Designing a minibinder against a Myxococcales glutathione peroxidase

The starting design is a helical minibinder of 79 residues that sits against several surface loops and nearby helices of its target, a glutathione peroxidase from Myxococcales. All structures and effects on binding described here are a model's predictions, plausible but not measured.

Target sequence: MRTLHVVTVATALLVTPALAGDTATKPSTPAKSQPLSEKKPMSLHDLSANRLDGKAEKLSDFQGKVLVVVNTASECGYTPQYAGLEKLYQDYKDKGVVVLGFPSNDFGGQEPGSSEDIKKFCELRFKVTFPMFEKVETKGAGQSPVYAFLAKNHDAPKWNFHKYVVGKDGQVKAGFPSKVTPESDELRKAVDAALAQP

Starting design: PEFPFSDEDEREARRLRRYLRLAMDADDDDAEEVFERFIALFRRNRKVALALLRDSGDGPDYYFLRATMRKAGIPVEEQ

Predicted structure:
Amino acid sequence: MRTLHVVTVATALLVTPALAGDTATKPSTPAKSQPLSEKKPMSLHDLSANRLDGKAEKLSDFQGKVLVVVNTASECGYTPQYAGLEKLYQDYKDKGVVVLGFPSNDFGGQEPGSSEDIKKFCELRFKVTFPMFEKVETKGAGQSPVYAFLAKNHDAPKWNFHKYVVGKDGQVKAGFPSKVTPESDELRKAVDAALAQP
Amino acid sequence: PEFPFSDEDEREARRLRRYLRLAMDADDDDAEEVFERFIALFRRNRKVALALLRDSGDGPDYYFLRATMRKAGIPVEEQ
């Protein structure tokens, strides 16, 4: 009786080895296709952003450098961290570290000014020399592609002066909340560790 | 100068100065709530806000106070 089942089952077992051999590659390894399907923006260097003067800059210009990426504000209790960020930049720029400042009004509405207002503030008050960019959104429907990448790869900013350390390969290595200062051992150790990597 | 600050205003400013120090150390998860609480305090007591700003330097307190006063509708001089 089960010759039909055994032919279906043995054809399915014996045919299953042959048909399963034909179709089973059942480790139809969807995993094998995954490497190609995972080719989305894989690095910060795949992105661009506008400088304060409106000129587009490719973040691939920073390949081989460690980046400290910070969302900033001119009217925040943490605004004095600009001085520590400038010192970090000056201490480390000859070692291949760059600070990137991205102004944002997302937290407390503490960056209401134009790019020109922000530029004047940074230059006159804190003598900032590291690259500053046009104001961005760090969250929501208008989220900057830069912050979409950063927040996908580490905790998103929850306040002004959240910091990311991005390695020479454009990958996020660390993230720090606002009260971790530019002078802290915690941040500087992360920068040193990233510098030690290829 | 003849300021309209009473002894009570000065005592309240001193108490709020301690809370300001704690507020400046708030975790990021709490930062917006702390900011909004200070906005509400300044809306109720403009003179205390002015006394705190008068006594600030140009450090973290100064920037927090200016931001909070602006949101509270208290005029802040350009510096």

At the end of binder helix 1, Met24 lies on target Gly77, and the backbones of Met24 and Asp25 hydrogen-bond to target Tyr78 and Lys179 respectively. Binder Asp27 and Asp29 form salt bridges with target Lys179 and Lys158, while Asp28 hydrogen-bonds to target Ser178. Along helix 2, Asp28, Ala31, Glu32 and Phe35 surround target Trp159. On helix 4, Tyr63 rests against target Thr79, Pro80, Phe121 and Phe126, and Arg70 pairs with target Glu75.

Each variant is compared with the baseline, the best design so far. Changed residues always belong to the binder.

The first variant has methionine in place of Ala31, which lies against target Trp159, and histidine in place of Asp58, a loop residue that grazes target Arg125. It ranks far worse. The model finds no reliable way to dock it. Methionine may be too long for the space beside the tryptophan, though the histidine could also be responsible.

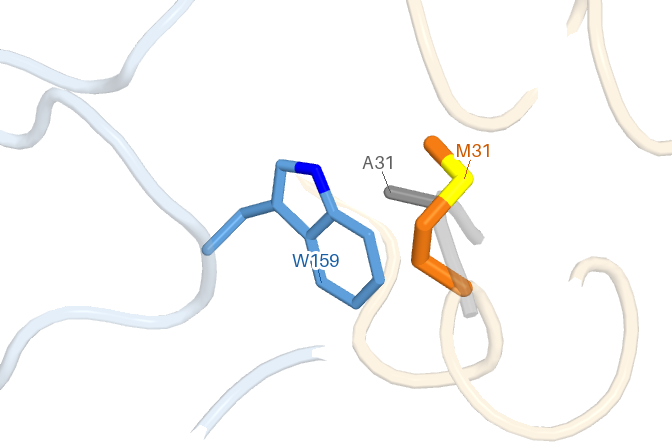
Methionine in place of Ala31 near target Trp159, with the old side chain in gray, the new one in orange and target residues in blue. Each close-up shows one of several predicted models, with close polar atoms joined by dashes; the discussion ignores those that don't recur across predictions.

Next come glutamine in place of Pro1, at the N-terminus, and glutamate in place of Arg17, in helix 1. Neither original residue has a lasting contact with the target. Predicted binding is improved, and both changes enter the baseline. The new residues also stay off the target, so contacts do not explain the gain. A more negative binder might suit the target's lysines, but that is a guess.

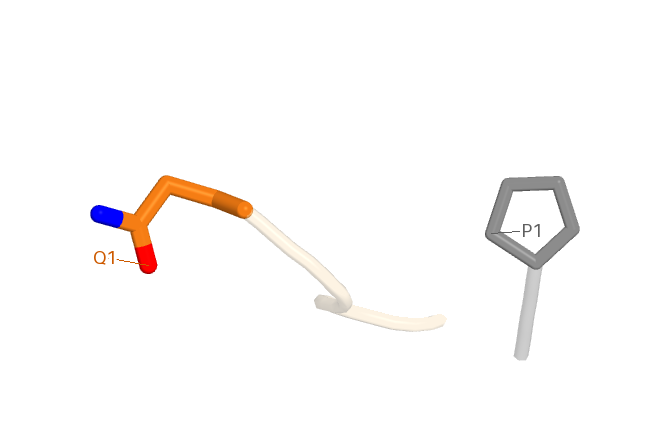
Glutamine in place of Pro1, with the old binder laid onto the new pose and no target residue close enough to draw.

Serine in place of Asp29 is combined with leucine in place of Phe64. The aspartate forms the salt bridge to target Lys158, and the phenylalanine, in helix 4, brushes target Cys76 and Gly77. This variant is predicted to bind much worse. Ser29 makes no stable contact, Leu64 only skims target Glu75, Cys76, Gly77 and Gln110, and binder Tyr63 now meets target Glu75. The lost charge pair is a likely cause, although the leucine may contribute.

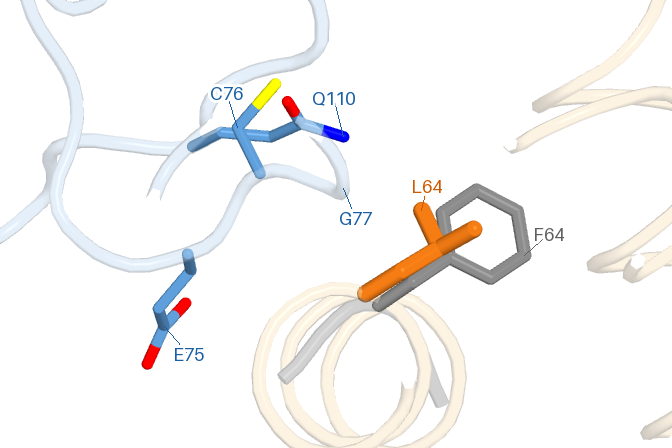
Leucine in place of Phe64 near target Glu75, Cys76, Gly77 and Gln110, with the old binder laid onto the new pose.

Another variant carries phenylalanine in place of Asp27, the loop residue paired with target Lys179, and arginine in place of Glu32, which lies on target Trp159. The pair is computed to be strongly unfavorable. No dependable pose emerges. Removing two acids and adding a positive charge plausibly clashes with a surface bearing Lys158 and Lys179, but the two effects cannot be separated.

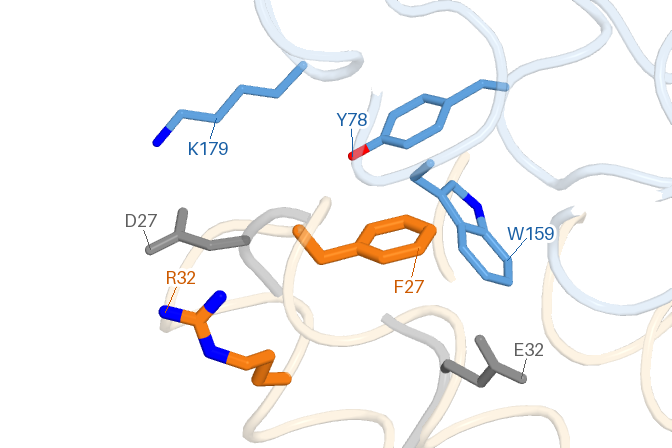
Phenylalanine in place of Asp27 and arginine in place of Glu32, with target Tyr78, Trp159 and Lys179.

Glutamate in place of Pro4, in the N-terminal loop, comes with asparagine in place of Asp55, in helix 3. Neither position engages the target. The changes are expected to enhance affinity, and both are carried forward. The new side chains make no lasting contact either, and net charge is the same, so the reason is unclear. By now the baseline's contacts differ a little from the start: binder Glu32 hydrogen-bonds to the backbone of target Gly108, and binder Arg70 also rests on target Pro112.

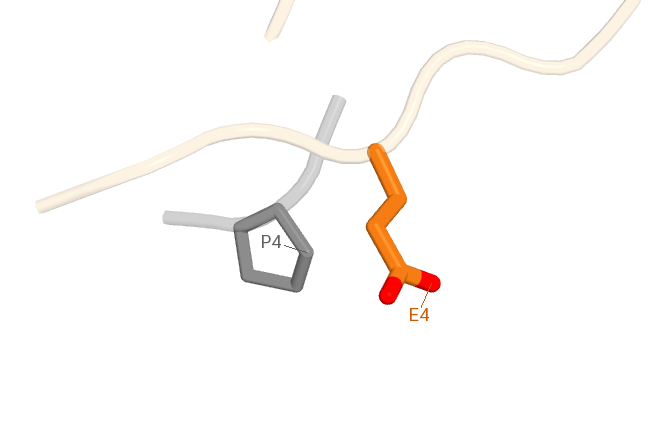
Glutamate in place of Pro4, with no target residue near enough to be shown.

In helix 4, asparagine in place of Pro60 is tried with arginine in place of Lys71. The proline sits on target Gly77 and Pro80, and the lysine just reaches target Gly108. Predicted binding is essentially unchanged, so the baseline stays. Asn60 keeps the proline's contacts, and Arg71 hydrogen-bonds to the Gly108 backbone. An exposed hydrogen bond competes with water, which may be why it brings no evident gain.

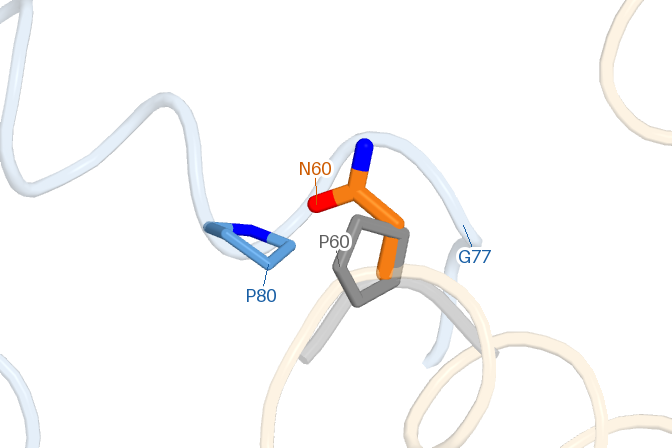
Asparagine in place of Pro60, beside target Gly77 and Pro80.

The next variant has phenylalanine in place of Met24, which covers target Gly77, and tyrosine in place of Arg66, a helix 4 residue with no regular target contact. It ranks worse. Phe24 still covers Gly77 and Tyr66 grazes target Glu75, but the binder moves. Its Lys71 settles on target Gly109, while its Arg70 loses both the hydrogen bond to the Gly109 backbone and the contact with target Pro112. A rigid ring may fit against Gly77 less easily than flexible methionine.

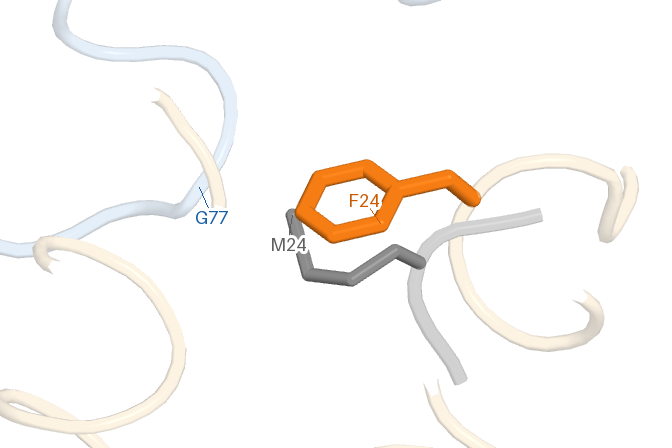
Phenylalanine in place of Met24, next to target Gly77.

Phenylalanine in place of Met24, over target Gly77, is then paired with methionine in place of Phe5, an N-terminal residue with no stable target contact. This combination is expected to reduce affinity sharply. Phe24 remains on Gly77, Met5 stays off the target, and binder Arg70 again leaves target Pro112. The repeat casts suspicion on Phe24, and the larger drop could reflect a role for Phe5 in the binder's own fold.

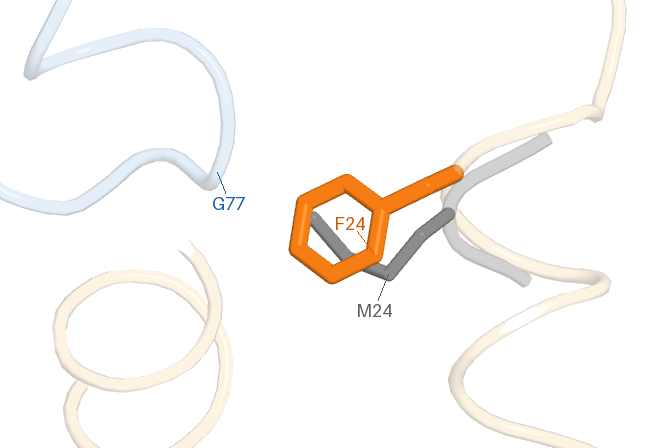
Position 24 with phenylalanine in place of methionine, shown with target Gly77.

Aspartate in place of Arg14, in helix 1, accompanies tyrosine in place of Arg66. Neither arginine holds a contact with the target. The variant ranks about level with the baseline and is not kept. Tyr66 lies against target Glu75, but binder Met24 leaves target Gly77, Ala67 leaves target Gln110, and Arg70 loses its bond to target Gly109. Gains and losses may cancel. Tyr66 seems tolerable, which points further toward Phe24 in their earlier pairing, and extra negative charge is evidently no guarantee of improvement.

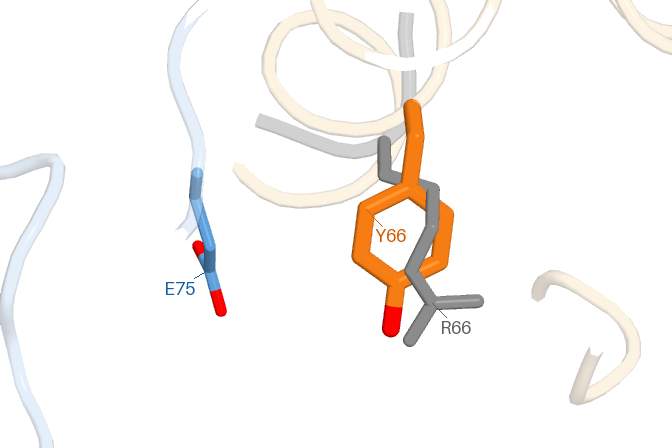
Tyrosine in place of Arg66, beside target Glu75.

At the chain ends, tyrosine in place of Phe3 is combined with leucine in place of Gln79. Neither original residue makes a persistent target contact. The result is computed to be very unfavorable. The new residues make none either, yet the binder shifts, its Glu32 losing the bond to target Gly108 and its Arg70 slipping off target Pro112. Contacts at the changed positions do not account for this.

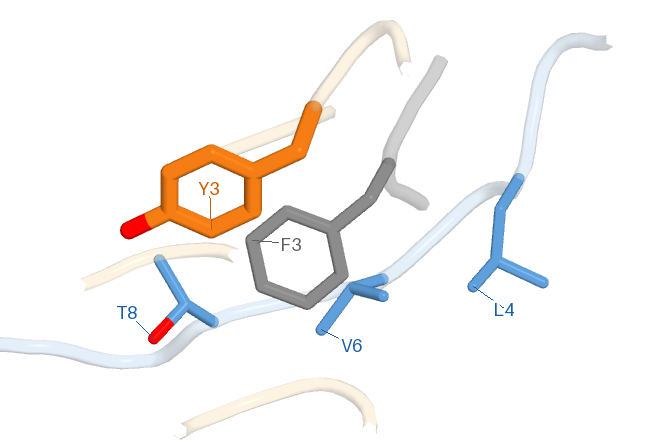
Tyrosine in place of Phe3, with target Leu4, Val6 and Thr8 and the old binder laid onto the new pose.

Glutamate in place of Arg37, a helix 2 residue clear of the target, comes with serine in place of Pro60, which rests on target Gly77 and Pro80. Predicted binding stays about the same, and the baseline is retained. Ser60 gives up Pro80 but touches Gly77 and hydrogen-bonds to its backbone, while binder Glu32 loses its bond to target Gly108. Together with the asparagine result, this suggests that position 60 accepts small polar residues.

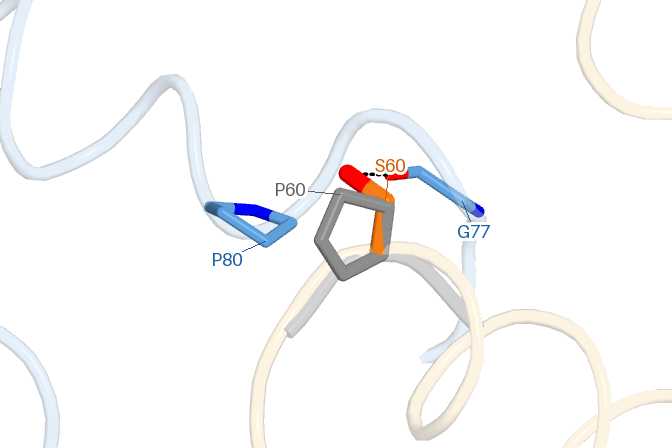
Serine in place of Pro60, with target Gly77 and Pro80.

Proline in place of Ala26 is tested with methionine in place of Lys71. The alanine, in the loop after helix 1, lightly touches target Tyr78 and Lys179, and the lysine grazes target Gly108. The variant is predicted to bind worse. Pro26 lies on Tyr78 with a backbone hydrogen bond, and Met71 still only grazes Gly108. Binder Asp25, Tyr63 and Phe64 gain contacts with target Tyr78, Arg125 and Cys76 respectively. However, Asp28 and Asp29 no longer press against target Lys158, and Glu32 loses its Gly108 bond. Proline may reshape the loop at the expense of helix 2.

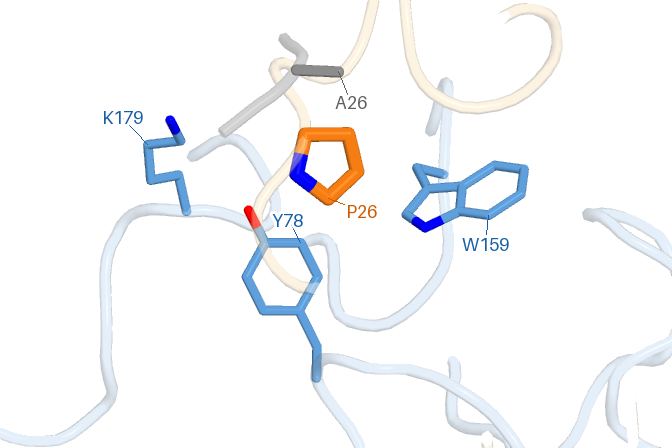
Proline in place of Ala26, with target Tyr78, Trp159 and Lys179.

Arginine in place of Ala31, against target Trp159, is joined by isoleucine in place of Phe64, at the edge of target Cys76 and Gly77. Predicted binding is greatly reduced. The model cannot place this binder with confidence. As with methionine, a long side chain at 31 may lack room. Both aliphatic replacements of Phe64 also occur in very poor variants, so either change could be responsible.

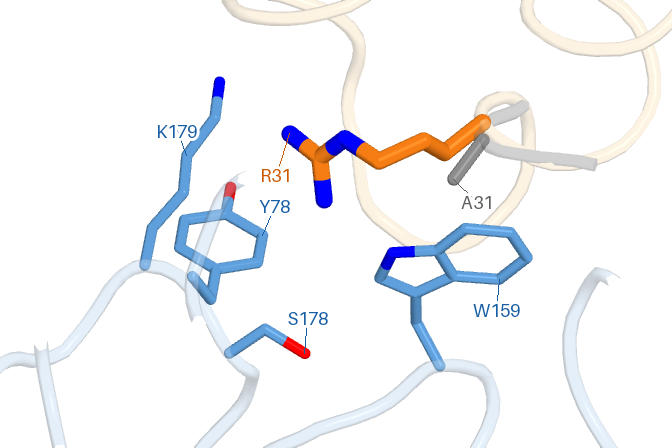
Arginine in place of Ala31 near target Tyr78, Trp159, Ser178 and Lys179, with the variant laid onto the earlier design's pose.

A further variant has asparagine in place of Asp29, the salt-bridge partner of target Lys158, and serine in place of Lys71, which skims target Gly108. It ranks worse. Asn29 still touches Lys158 and hydrogen-bonds to it, and Ser71 remains marginal. A neutral amide probably substitutes only partly for the charge, though the serine's share is unknown.

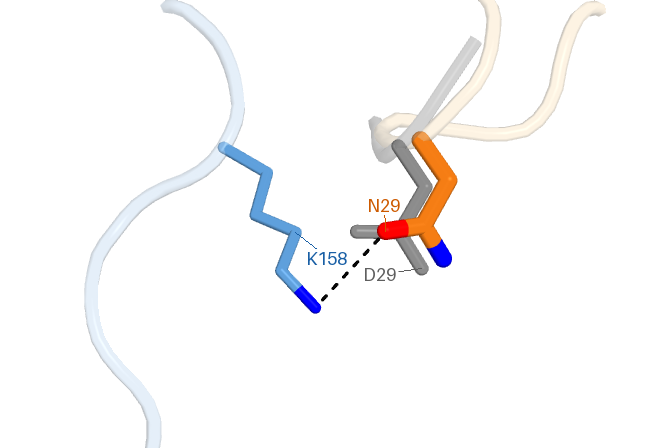
Asparagine in place of Asp29 beside target Lys158, with the old binder laid onto the new pose.

In helix 2, aspartate in place of Ala31 comes with tyrosine in place of Phe35. The alanine contacts target Trp159, and the phenylalanine lies on target Gly108 and Gln110. These changes are computed to be unfavorable. Asp31 keeps Trp159 and hydrogen-bonds to target Tyr78, while Tyr35 adds Trp159 to the old contacts. The binder shifts, bringing its Met24 onto Tyr78 and the backbones of its Asp58 and Gly59 to target Arg125. Binder Asp28 loses its packing on target Lys158 and Trp159 and its bond to the Ser178 backbone. Added bulk around the tryptophan may displace this anchor.

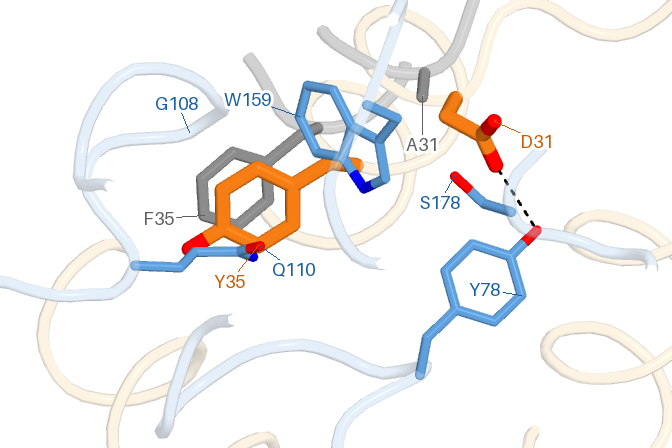
Tyrosine in place of Phe35 and aspartate in place of Ala31, with target Tyr78, Gly108, Gln110, Trp159 and Ser178.

Glycine in place of Ala26, which brushes target Tyr78 and Lys179, is combined with glutamate in place of Asp29, which pairs with target Lys158. The variant is expected to reduce affinity. Gly26 keeps the same light contacts, and Glu29 touches Lys158 without a salt bridge. The pose moves, and binder Arg70 loses its hold on target Gly109 and Pro112. Side-chain length may matter at 29 as well as charge, or glycine may loosen the loop.

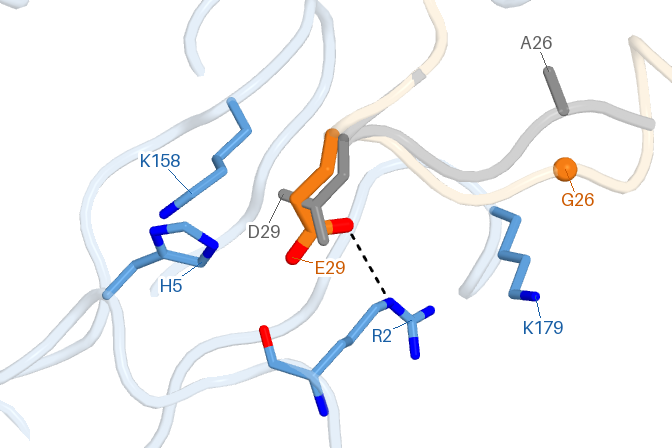
Glutamate in place of Asp29 and glycine in place of Ala26, with target Arg2, His5, Lys158 and Lys179.

The best design overall has glutamine in place of Pro1, glutamate in place of Pro4, glutamate in place of Arg17 and asparagine in place of Asp55. It ranks better than the start, and its interface is predicted with confidence, although none of these changes makes a lasting target contact.

Final design: QEFEFSDEDEREARRLERYLRLAMDADDDDAEEVFERFIALFRRNRKVALALLRNSGDGPDYYFLRATMRKAGIPVEEQ

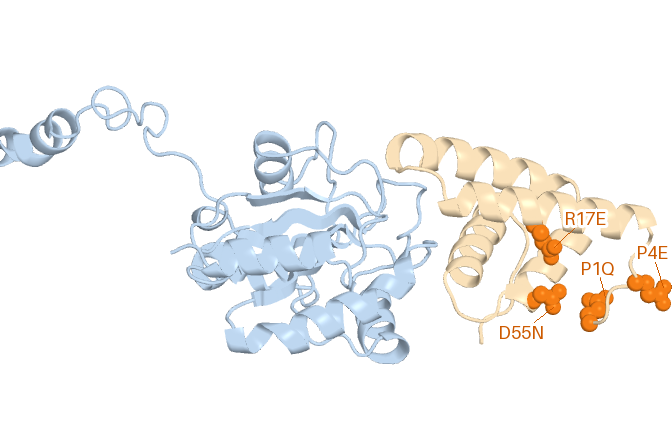
The whole final complex, with the target in pale blue, the binder in pale orange and side chains that differ from the start as orange spheres.

For this target, the predictions favor aspartates at binder positions 27, 28 and 29, facing target Lys179, Ser178 and Lys158. The evidence is strongest at 29, where every variant that loses the salt bridge ranks lower. Around target Trp159, they favor a small alanine at 31 and glutamate at 32, with Phe35 alongside on target Gly108 and Gln110. Flexible Met24 appears to suit target Gly77. On helix 4, aromatic Tyr63 covers the target's Pro80, Phe121 and Phe126 patch, and positively charged Arg70 pairs with target Glu75, though neither is varied here. Position 60 tolerates serine or asparagine, and 66 tolerates tyrosine.

The predictions argue against larger residues at 31, phenylalanine at 24, proline or glycine at 26, aliphatic replacements for Phe64, and removing acids near the target's lysines. Since all changes come in pairs, each of these remains an inference. New contacts that cost existing ones bring no predicted gain, and changes outside the interface can move the ranking either way.